Interviewer: The target is lipoxygenase homology domain-containing protein 1-like from Physella acuta, possibly a single domain of it: MSITSFFGLLCALLLFQSGFAELMDYKIRVRTGTVKSAGTDASIFIIMHGNRGSTDRIPLRDPDGRRFERGSLDYFTGTTEFIGQLKSITIGHNNGGWQAGWFLEDVRIGLYQHNTFHQFAYYEYQINWNNWIAGDELDGTIVKTIPARYYVE

The starting design is an 80-residue minibinder: MKTKKVTEKTTEEGKAPDKDGNLVDATITIEKVKITLTDDNYPNVTVRIFGDVTKYTDKDGNVISIEYADEFLKEALKSQ

Folding the sequences together gives this model.
Amino acid sequence: MSITSFFGLLCALLLFQSGFAELMDYKIRVRTGTVKSAGTDASIFIIMHGNRGSTDRIPLRDPDGRRFERGSLDYFTGTTEFIGQLKSITIGHNNGGWQAGWFLEDVRIGLYQHNTFHQFAYYEYQINWNNWIAGDELDGTIVKTIPARYYVE
Amino acid sequence: MKTKKVTEKTTEEGKAPDKDGNLVDATITIEKVKITLTDDNYPNVTVRIFGDVTKYTDKDGNVISIEYADEFLKEALKSQ
């Protein structure tokens, strides 16, 4: 057996043993309310909790400084590890000022499981909140966990 | 509560494997399905599922097979 053939076999075994992480694409739409001071300049993140696992913190980036303003509708996309069906979300922001808050109207989360062929399923979770993301604090970060579904397995 | 709607249906001719794996002529029907799910215990949440269901029928109209996008969509469509 050549060294090249052995190394090739070993690489294939390592890939198989590490497994391919099943991935999903996400689309997140965030609506900030229209009440006075609803917007925020704070850094926002989301964690999606599913029945098959949770994402890492996903920063909802604002590179042009125009997101999460009063009345805004903001869109985010990406790919992460598959979490199954959504159960809840954690939304948080750093404390961006005295009495800083953010009025969240709703979040819409669309999840696609990666599929190698033609058939797709898309799962959309419309989550209404209509309230401030304020109150609970963890190490200077305001977080809120919002139930996102009920659908049984 | 669950509601189901077929939002688009297309039909084309092609081939499909029968139960023995032989390719036979088939009519291929693709339905785009929308399922809306709500739960009174979670009134602030609506879940919608969008997916394809593909049915293969032979020249006599017998169903050869049905393909679903995934198992969850298949279970969600079982309402009876």
């Amino acid at each position: 057996m050549s060294i090249t053939s052995f190394f090739g076999l070993l690489c294939a075994l390592l890939l198989f043993q590490s497994g391919f992480a099943e991935l999903m694409d996400y689309k997140i739409r965030v609506r900030t309310g229209t009440v006075k001071s609803a917007g925020t300049d704070a850094s926002i993140f989301i964690i999606m909790h599913g029945n098959r696992g949770s994402t890492d913190r996903i920063p909802l980036r604002d590179p042009d400084g125009r997101r999460f303003e009063r009345g805004s509708l903001d869109y985010f996309t990406g790919t992460t590890e598959f979490i199954g069906q959504l159960k809840s979300i954690t939304i948080g922001h750093n404390n961006g000022g005295w009495q800083a808050g953010w009025f969240l109207e709703d979040v819409r989360i669309g999840l696609y499981q990666h599929n190698t062929f033609h058939q797709f399923a898309y799962y959309e979770y419309q989550i209404n909140w209509n309230n401030w993301i304020a109150g609970d604090e963890l190490d200077g970060t305001i977080v809120k966990t919002i139930p996102a579904r009920y659908y049984v397995e | 509560m669950k509601t189901k709607k077929v939002t688009e249906k297309t039909t084309e001719e092609g081939k499909a494997p029968d139960k023995d794996g032989n390719l036979v002529d088939a009519t291929i029907t693709i339905e785009k399905v929308k399922i809306t799910l709500t739960d009174d215990n979670y009134p602030n949440v609506t879940v919608r599922i969008f997916g394809d269901v593909t049915k293969y029928t032979d020249k006599d109209g017998n169903v050869i097979s049905i393909e679903y996008a995934d198992e969850f969509l298949k279970e969600a469509l079982k309402s009876q």

How does it sit?

Designer: Every structure and outcome here is a prediction, and none rests on a binding measurement. The binder's third strand runs along a target strand, with binder N44, T46, R48 and F50 making backbone hydrogen bonds to target N128, Q126, E124 and Y122, respectively. A binder loop meets target P147, R149 and Y150, and the first helix reaches target Q85 and Y123. Each mutant is compared with the reference, the best design so far.

Interviewer: Take I to W at position 49 and F to E at 72. Both original residues rest on target Y123, and binder F72 also touches target Q85.

Designer: The mutant is far inferior by the score, with no dependable pose. Tryptophan may crowd the tyrosine, while glutamate puts charge where a hydrophobic ring sat.

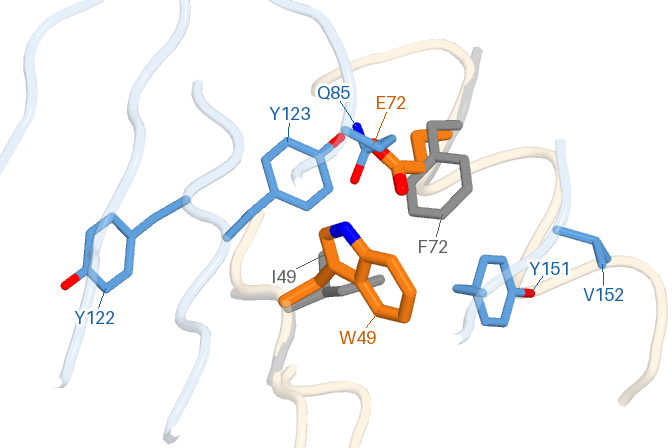
Binder edits I to W at 49 and F to E at 72, overlaid on the reference pose near target Q85 and Y123, with old side chains gray, new ones orange and target residues blue. The close-ups each come from a single predicted structure, whose polar contacts are dashed; the text follows the consensus of the predictions, so the two can differ.

Interviewer: What about V to I at 45, R to M at 48 and E to N at 67? The valine contacts target A148 and R149, the arginine forms a salt bridge with target E124, and the glutamate grazes target H118 and Q119.

Designer: They are predicted to diminish binding sharply, and the binder's placement is uncertain. Losing the salt bridge is a plausible cause, though it isn't isolated.

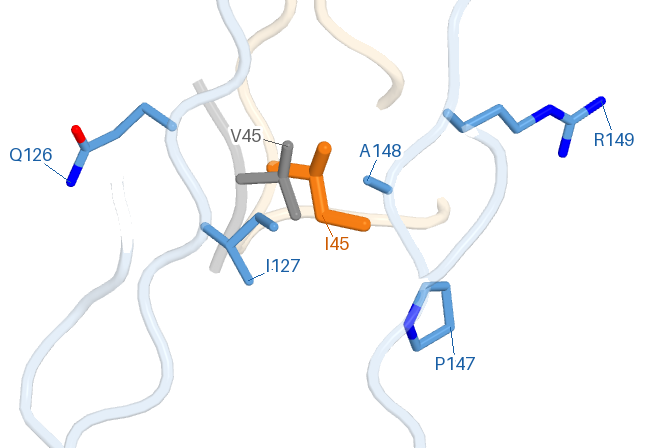
V to I at binder position 45, near target A148 and R149.

Interviewer: And T to S at 46 with F to M at 50? Their backbones pair with target Q126 and Y122, and the phenylalanine also lies against that tyrosine.

Designer: By the score this is much inferior, and no clear pose emerges. Serine favors strands less than threonine, and methionine lacks a flat ring, so either could loosen the pairing.

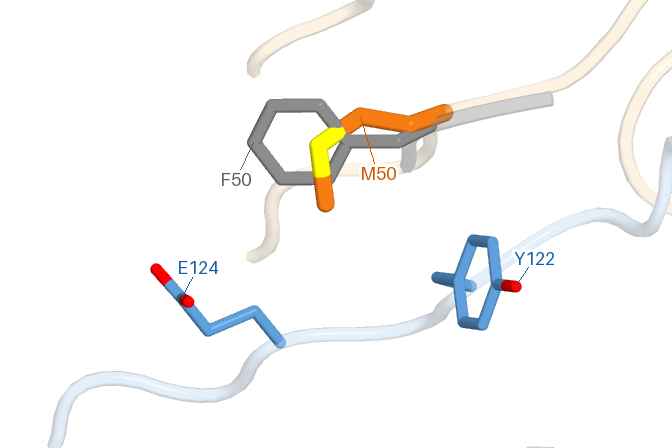
F to M at binder position 50, beside target Y122 and E124.

Interviewer: Consider G to V at 51, D to W at 70 and A to V at 76. The glycine brushes target F120 and A121, the aspartate hydrogen-bonds to target Y123, and the alanine has no lasting contact.

Designer: Predicted binding diminishes greatly, and the docking is unresolved. All three add bulk, which may not fit, and tryptophan cannot accept the aspartate's hydrogen bond.

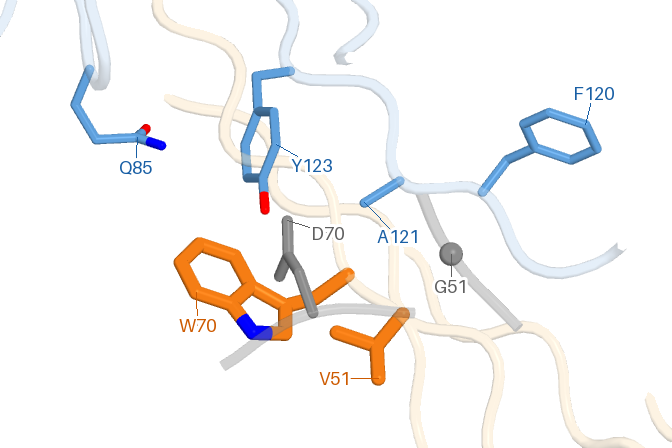
Binder edits G to V at 51 and D to W at 70, overlaid on the reference pose near target F120, A121 and Y123.

Interviewer: Suppose R to E at 48 and F to L at 50, the partners of target E124 and Y122. The arginine is also near target R108, a like charge.

Designer: That is far inferior by the score, without a trustworthy pose. Glutamate might suit target R108, but it would probably repel target E124, and leucine gives up the aromatic contact.

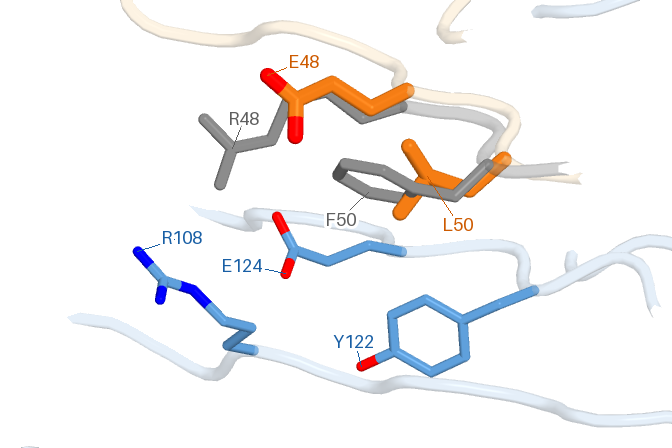
Binder edits R to E at 48 and F to L at 50, overlaid on the reference pose near target R108, Y122 and E124.

Interviewer: How about L to M at 37, in strand two, and D to S at 52, in strand three? The leucine has no stable contact, and the aspartate skims target F120.

Designer: The pair is predicted to boost binding and becomes the reference. Binder S52 sits against target F120 and hydrogen-bonds to its backbone, including a backbone-to-backbone bond. Binder K32 now leans on F120 too, and binder M37 gains a backbone hydrogen bond with target Y150. A small, neutral serine may let the strand pairing extend, but the two edits can't be separated.

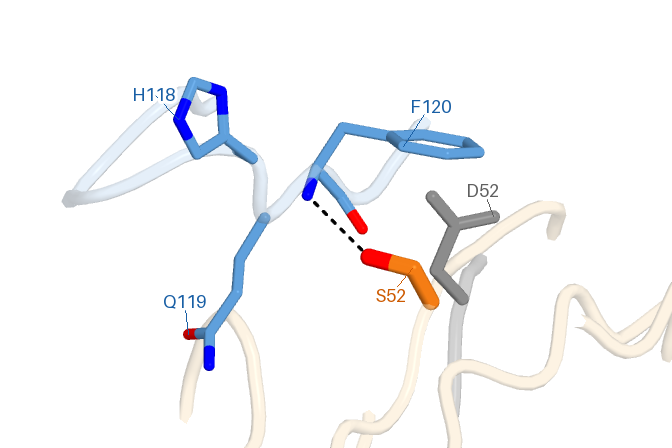
D to S at binder position 52, near target H118, Q119 and F120.

Interviewer: What of F to H at 50, against target Y122, and L to I at 73, a helix residue lightly touching target F120 and Y123?

Designer: The mutant is heavily inferior by the score, and its pose is unreliable. Histidine keeps a ring but is more polar, and isoleucine suits helices less than leucine. Either could matter.

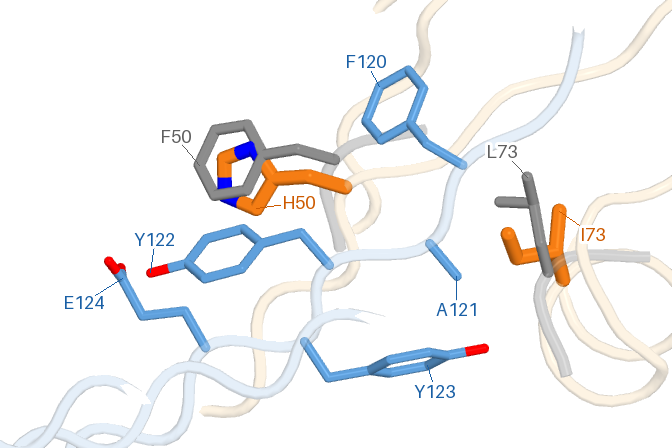
Binder edits F to H at 50 and L to I at 73, near target F120, Y122 and Y123.

Interviewer: Take T to V at 36, T to A at 54 and F to M at 72. The first has no regular contact, the second now only grazes target Q119, and the third lies on target Q85 and Y123.

Designer: This is superior by the score, so all three carry into the new reference. Binder M72 keeps both contacts and adds target F82 and G84. Positions 36 and 54 engage the target no more than before, and binder M37 loses its bond with target Y150. Flexible methionine may fit this patch better than a rigid ring, though its share of the gain is unknown.

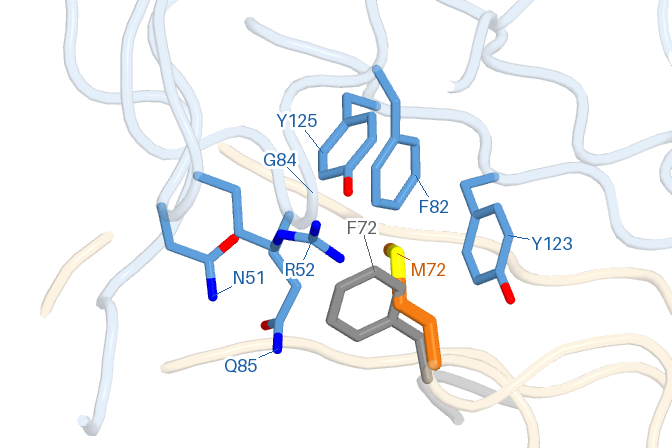
F to M at binder position 72, near target F82, G84, Q85 and Y123.

Interviewer: And V to Y at 45, E to I at 67 and L to R at 73? In this reference the valine rests on target A148, the glutamate brushes target Q119, and the leucine has a backbone hydrogen bond with target Y123.

Designer: Binding is predicted to diminish steeply, with no convincing placement. Tyrosine may be too large for the valine's space, and arginine adds charge near the interface.

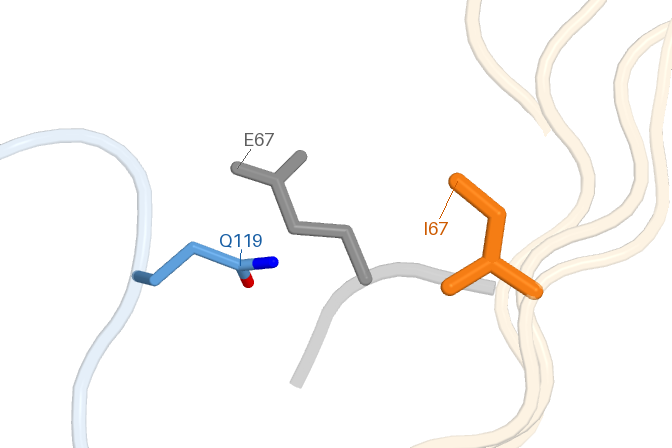
E to I at binder position 67, overlaid on the reference pose near target Q119.

Interviewer: What if V to Y at 45, beside target A148, comes with K to I at 32 and M to I at 72? The lysine touches target F120, and the methionine covers target F82, G84, Q85 and Y123.

Designer: The result is far inferior by the score, and the binder docks differently. Binder Y45 meets target R31, T34 and G71 and hydrogen-bonds to target E105. Binder I72 lands on target Y75, while binder I32 has no lasting partner. The new contacts may simply reflect a poor fit at the original site.

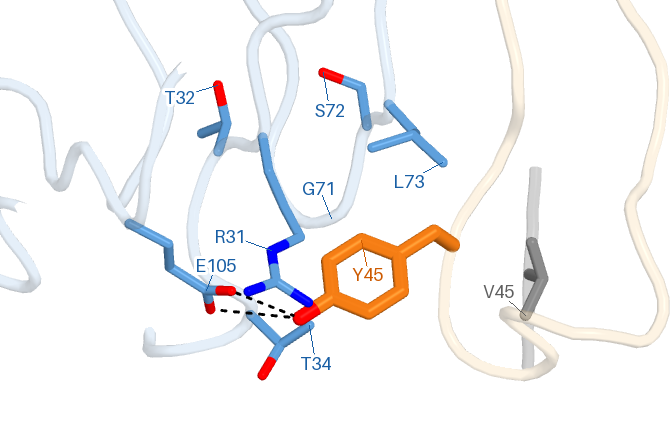
V to Y at binder position 45, with the reference superimposed on the mutant's pose near target R31, T34, G71 and E105.

Interviewer: Consider Y to F at 42, I to V at 49 and L to Q at 73. The tyrosine lies on target P147 and R149, and the other two contact target Y123.

Designer: A large drop in binding is predicted, and the pose is undetermined. The first two edits remove only a hydroxyl and a carbon, and the third adds polarity. The contacts don't reveal which matters.

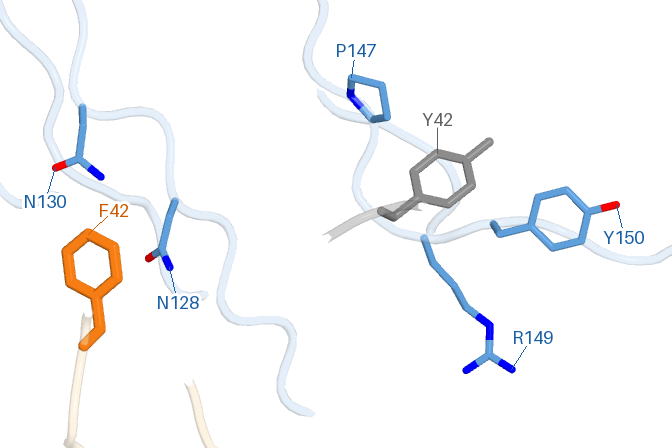
Y to F at binder position 42, overlaid on the reference pose near target P147 and R149.

Interviewer: How about two loop edits, D to E at 39 and D to L at 70? The first aspartate touches target Y150. The second touches target Q113 and hydrogen-bonds to target Y123.

Designer: The mutant is much inferior by the score and finds no secure position. Leucine, like tryptophan earlier, cannot accept that hydrogen bond, though the longer side chain at 39 could also contribute.

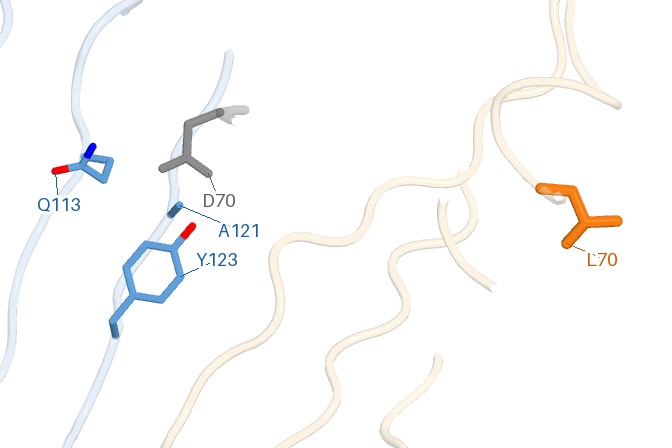
D to L at binder position 70, overlaid on the reference pose near target Q113, A121 and Y123.

Interviewer: Suppose Y to R at 42, I to V at 49 and F to A at 50. The originals sit against target P147 and R149, Y123, and Y122, respectively.

Designer: They are predicted to diminish binding severely, leaving the pose in doubt. Two side chains shrink on the paired strand, probably reducing packing, and arginine may repel target R149.

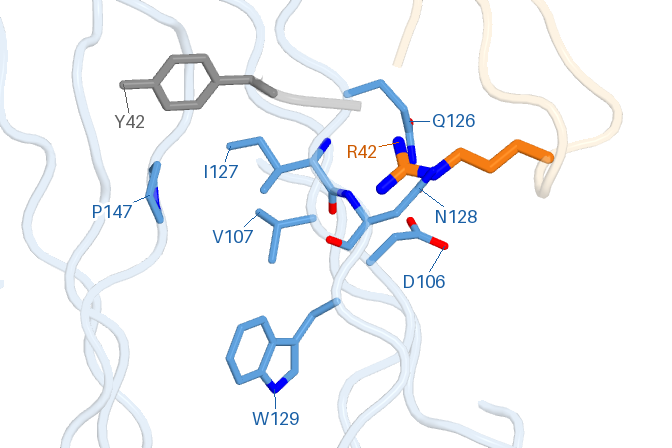
Y to R at binder position 42, overlaid on the reference pose near target I127, N128 and P147.

Interviewer: What about Y to Q at 42, by target P147 and R149, with V to K at 47, which rests on target Y125?

Designer: By the score it is far inferior, with no credible docking. Glutamine loses the ring against the proline, and lysine may bury a charge where valine offers a hydrophobic surface.

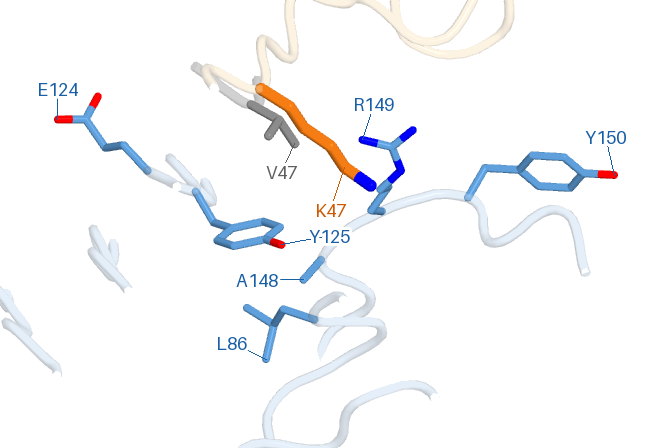
V to K at binder position 47, overlaid on the reference pose near target Y125 and R149.

Interviewer: And Y to E at 42, again by target P147 and R149, with N to A at 44? The asparagine packs against target N128 and hydrogen-bonds to its backbone.

Designer: Predicted binding diminishes greatly. Binder E42 only brushes target P147 and forms no salt bridge with target R149. Binder A44 retains a backbone hydrogen bond with target N128 but loses the other contacts. This end of the interface probably depends on side-chain packing as well as backbone bonds.

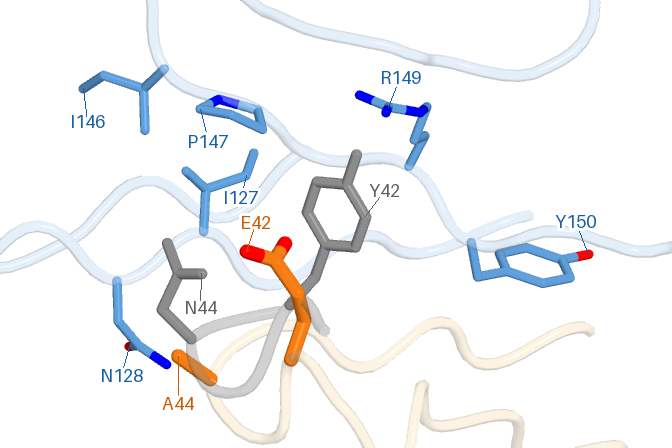
Binder edits Y to E at 42 and N to A at 44, near target N128, P147 and R149.

Interviewer: Take V to T at 47, on target Y125, and R to Y at 48, the salt-bridge partner of target E124.

Designer: This is far inferior by the score. Binder T47 still touches target Y125, and binder Y48 keeps the backbone bond and lies against target E124, but the salt bridge is gone. That loss, or a hydroxyl in a hydrophobic contact, could explain the drop.

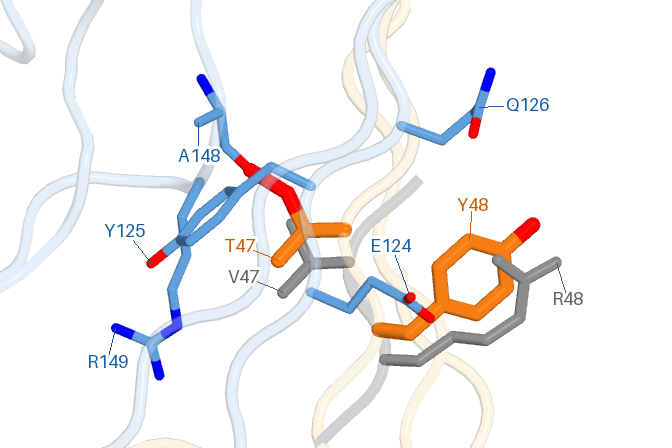
Binder edits V to T at 47 and R to Y at 48, near target E124 and Y125.

Interviewer: Which design is best overall?

Designer: The one carrying T to V at 36, L to M at 37, D to S at 52, T to A at 54 and F to M at 72. It is far superior to the start by the score, and its interface is confidently predicted.

Its sequence is: MKTKKVTEKTTEEGKAPDKDGNLVDATITIEKVKIVMTDDNYPNVTVRIFGSVAKYTDKDGNVISIEYADEMLKEALKSQ

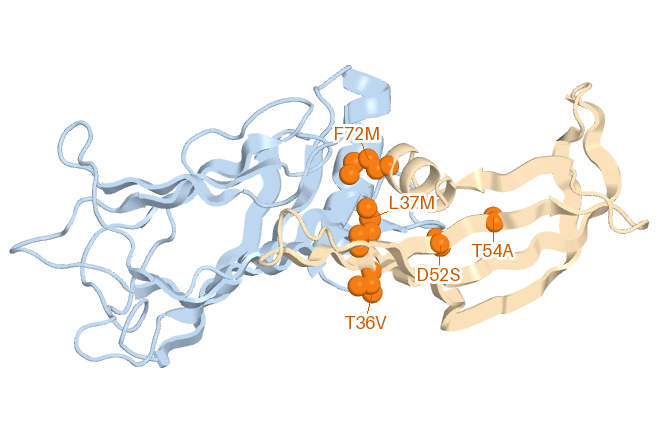
The whole final complex, with the target pale blue, the binder pale orange and side chains that differ from the start as orange spheres.

Interviewer: What does this target want from a binder?

Designer: The predictions favor a strand paired along target F120 to N128. On the binder, that means asparagine at 44, compact hydrophobic residues at 45 and 47, threonine at 46, arginine at 48 for target E124, isoleucine at 49 and phenylalanine at 50 for target Y123 and Y122, and a small serine at 52. Around the strand, they favor tyrosine at 42 against target P147 and R149, aspartate at 70 to hydrogen-bond with target Y123, and methionine at 72 reaching target F82 and G84.

They disfavor extra bulk at 45, 49 or 51, polar groups at 47, charge at 72, and losing the salt bridge or the aromatic contacts. Every mutant combines edits, so each single-position preference remains an inference.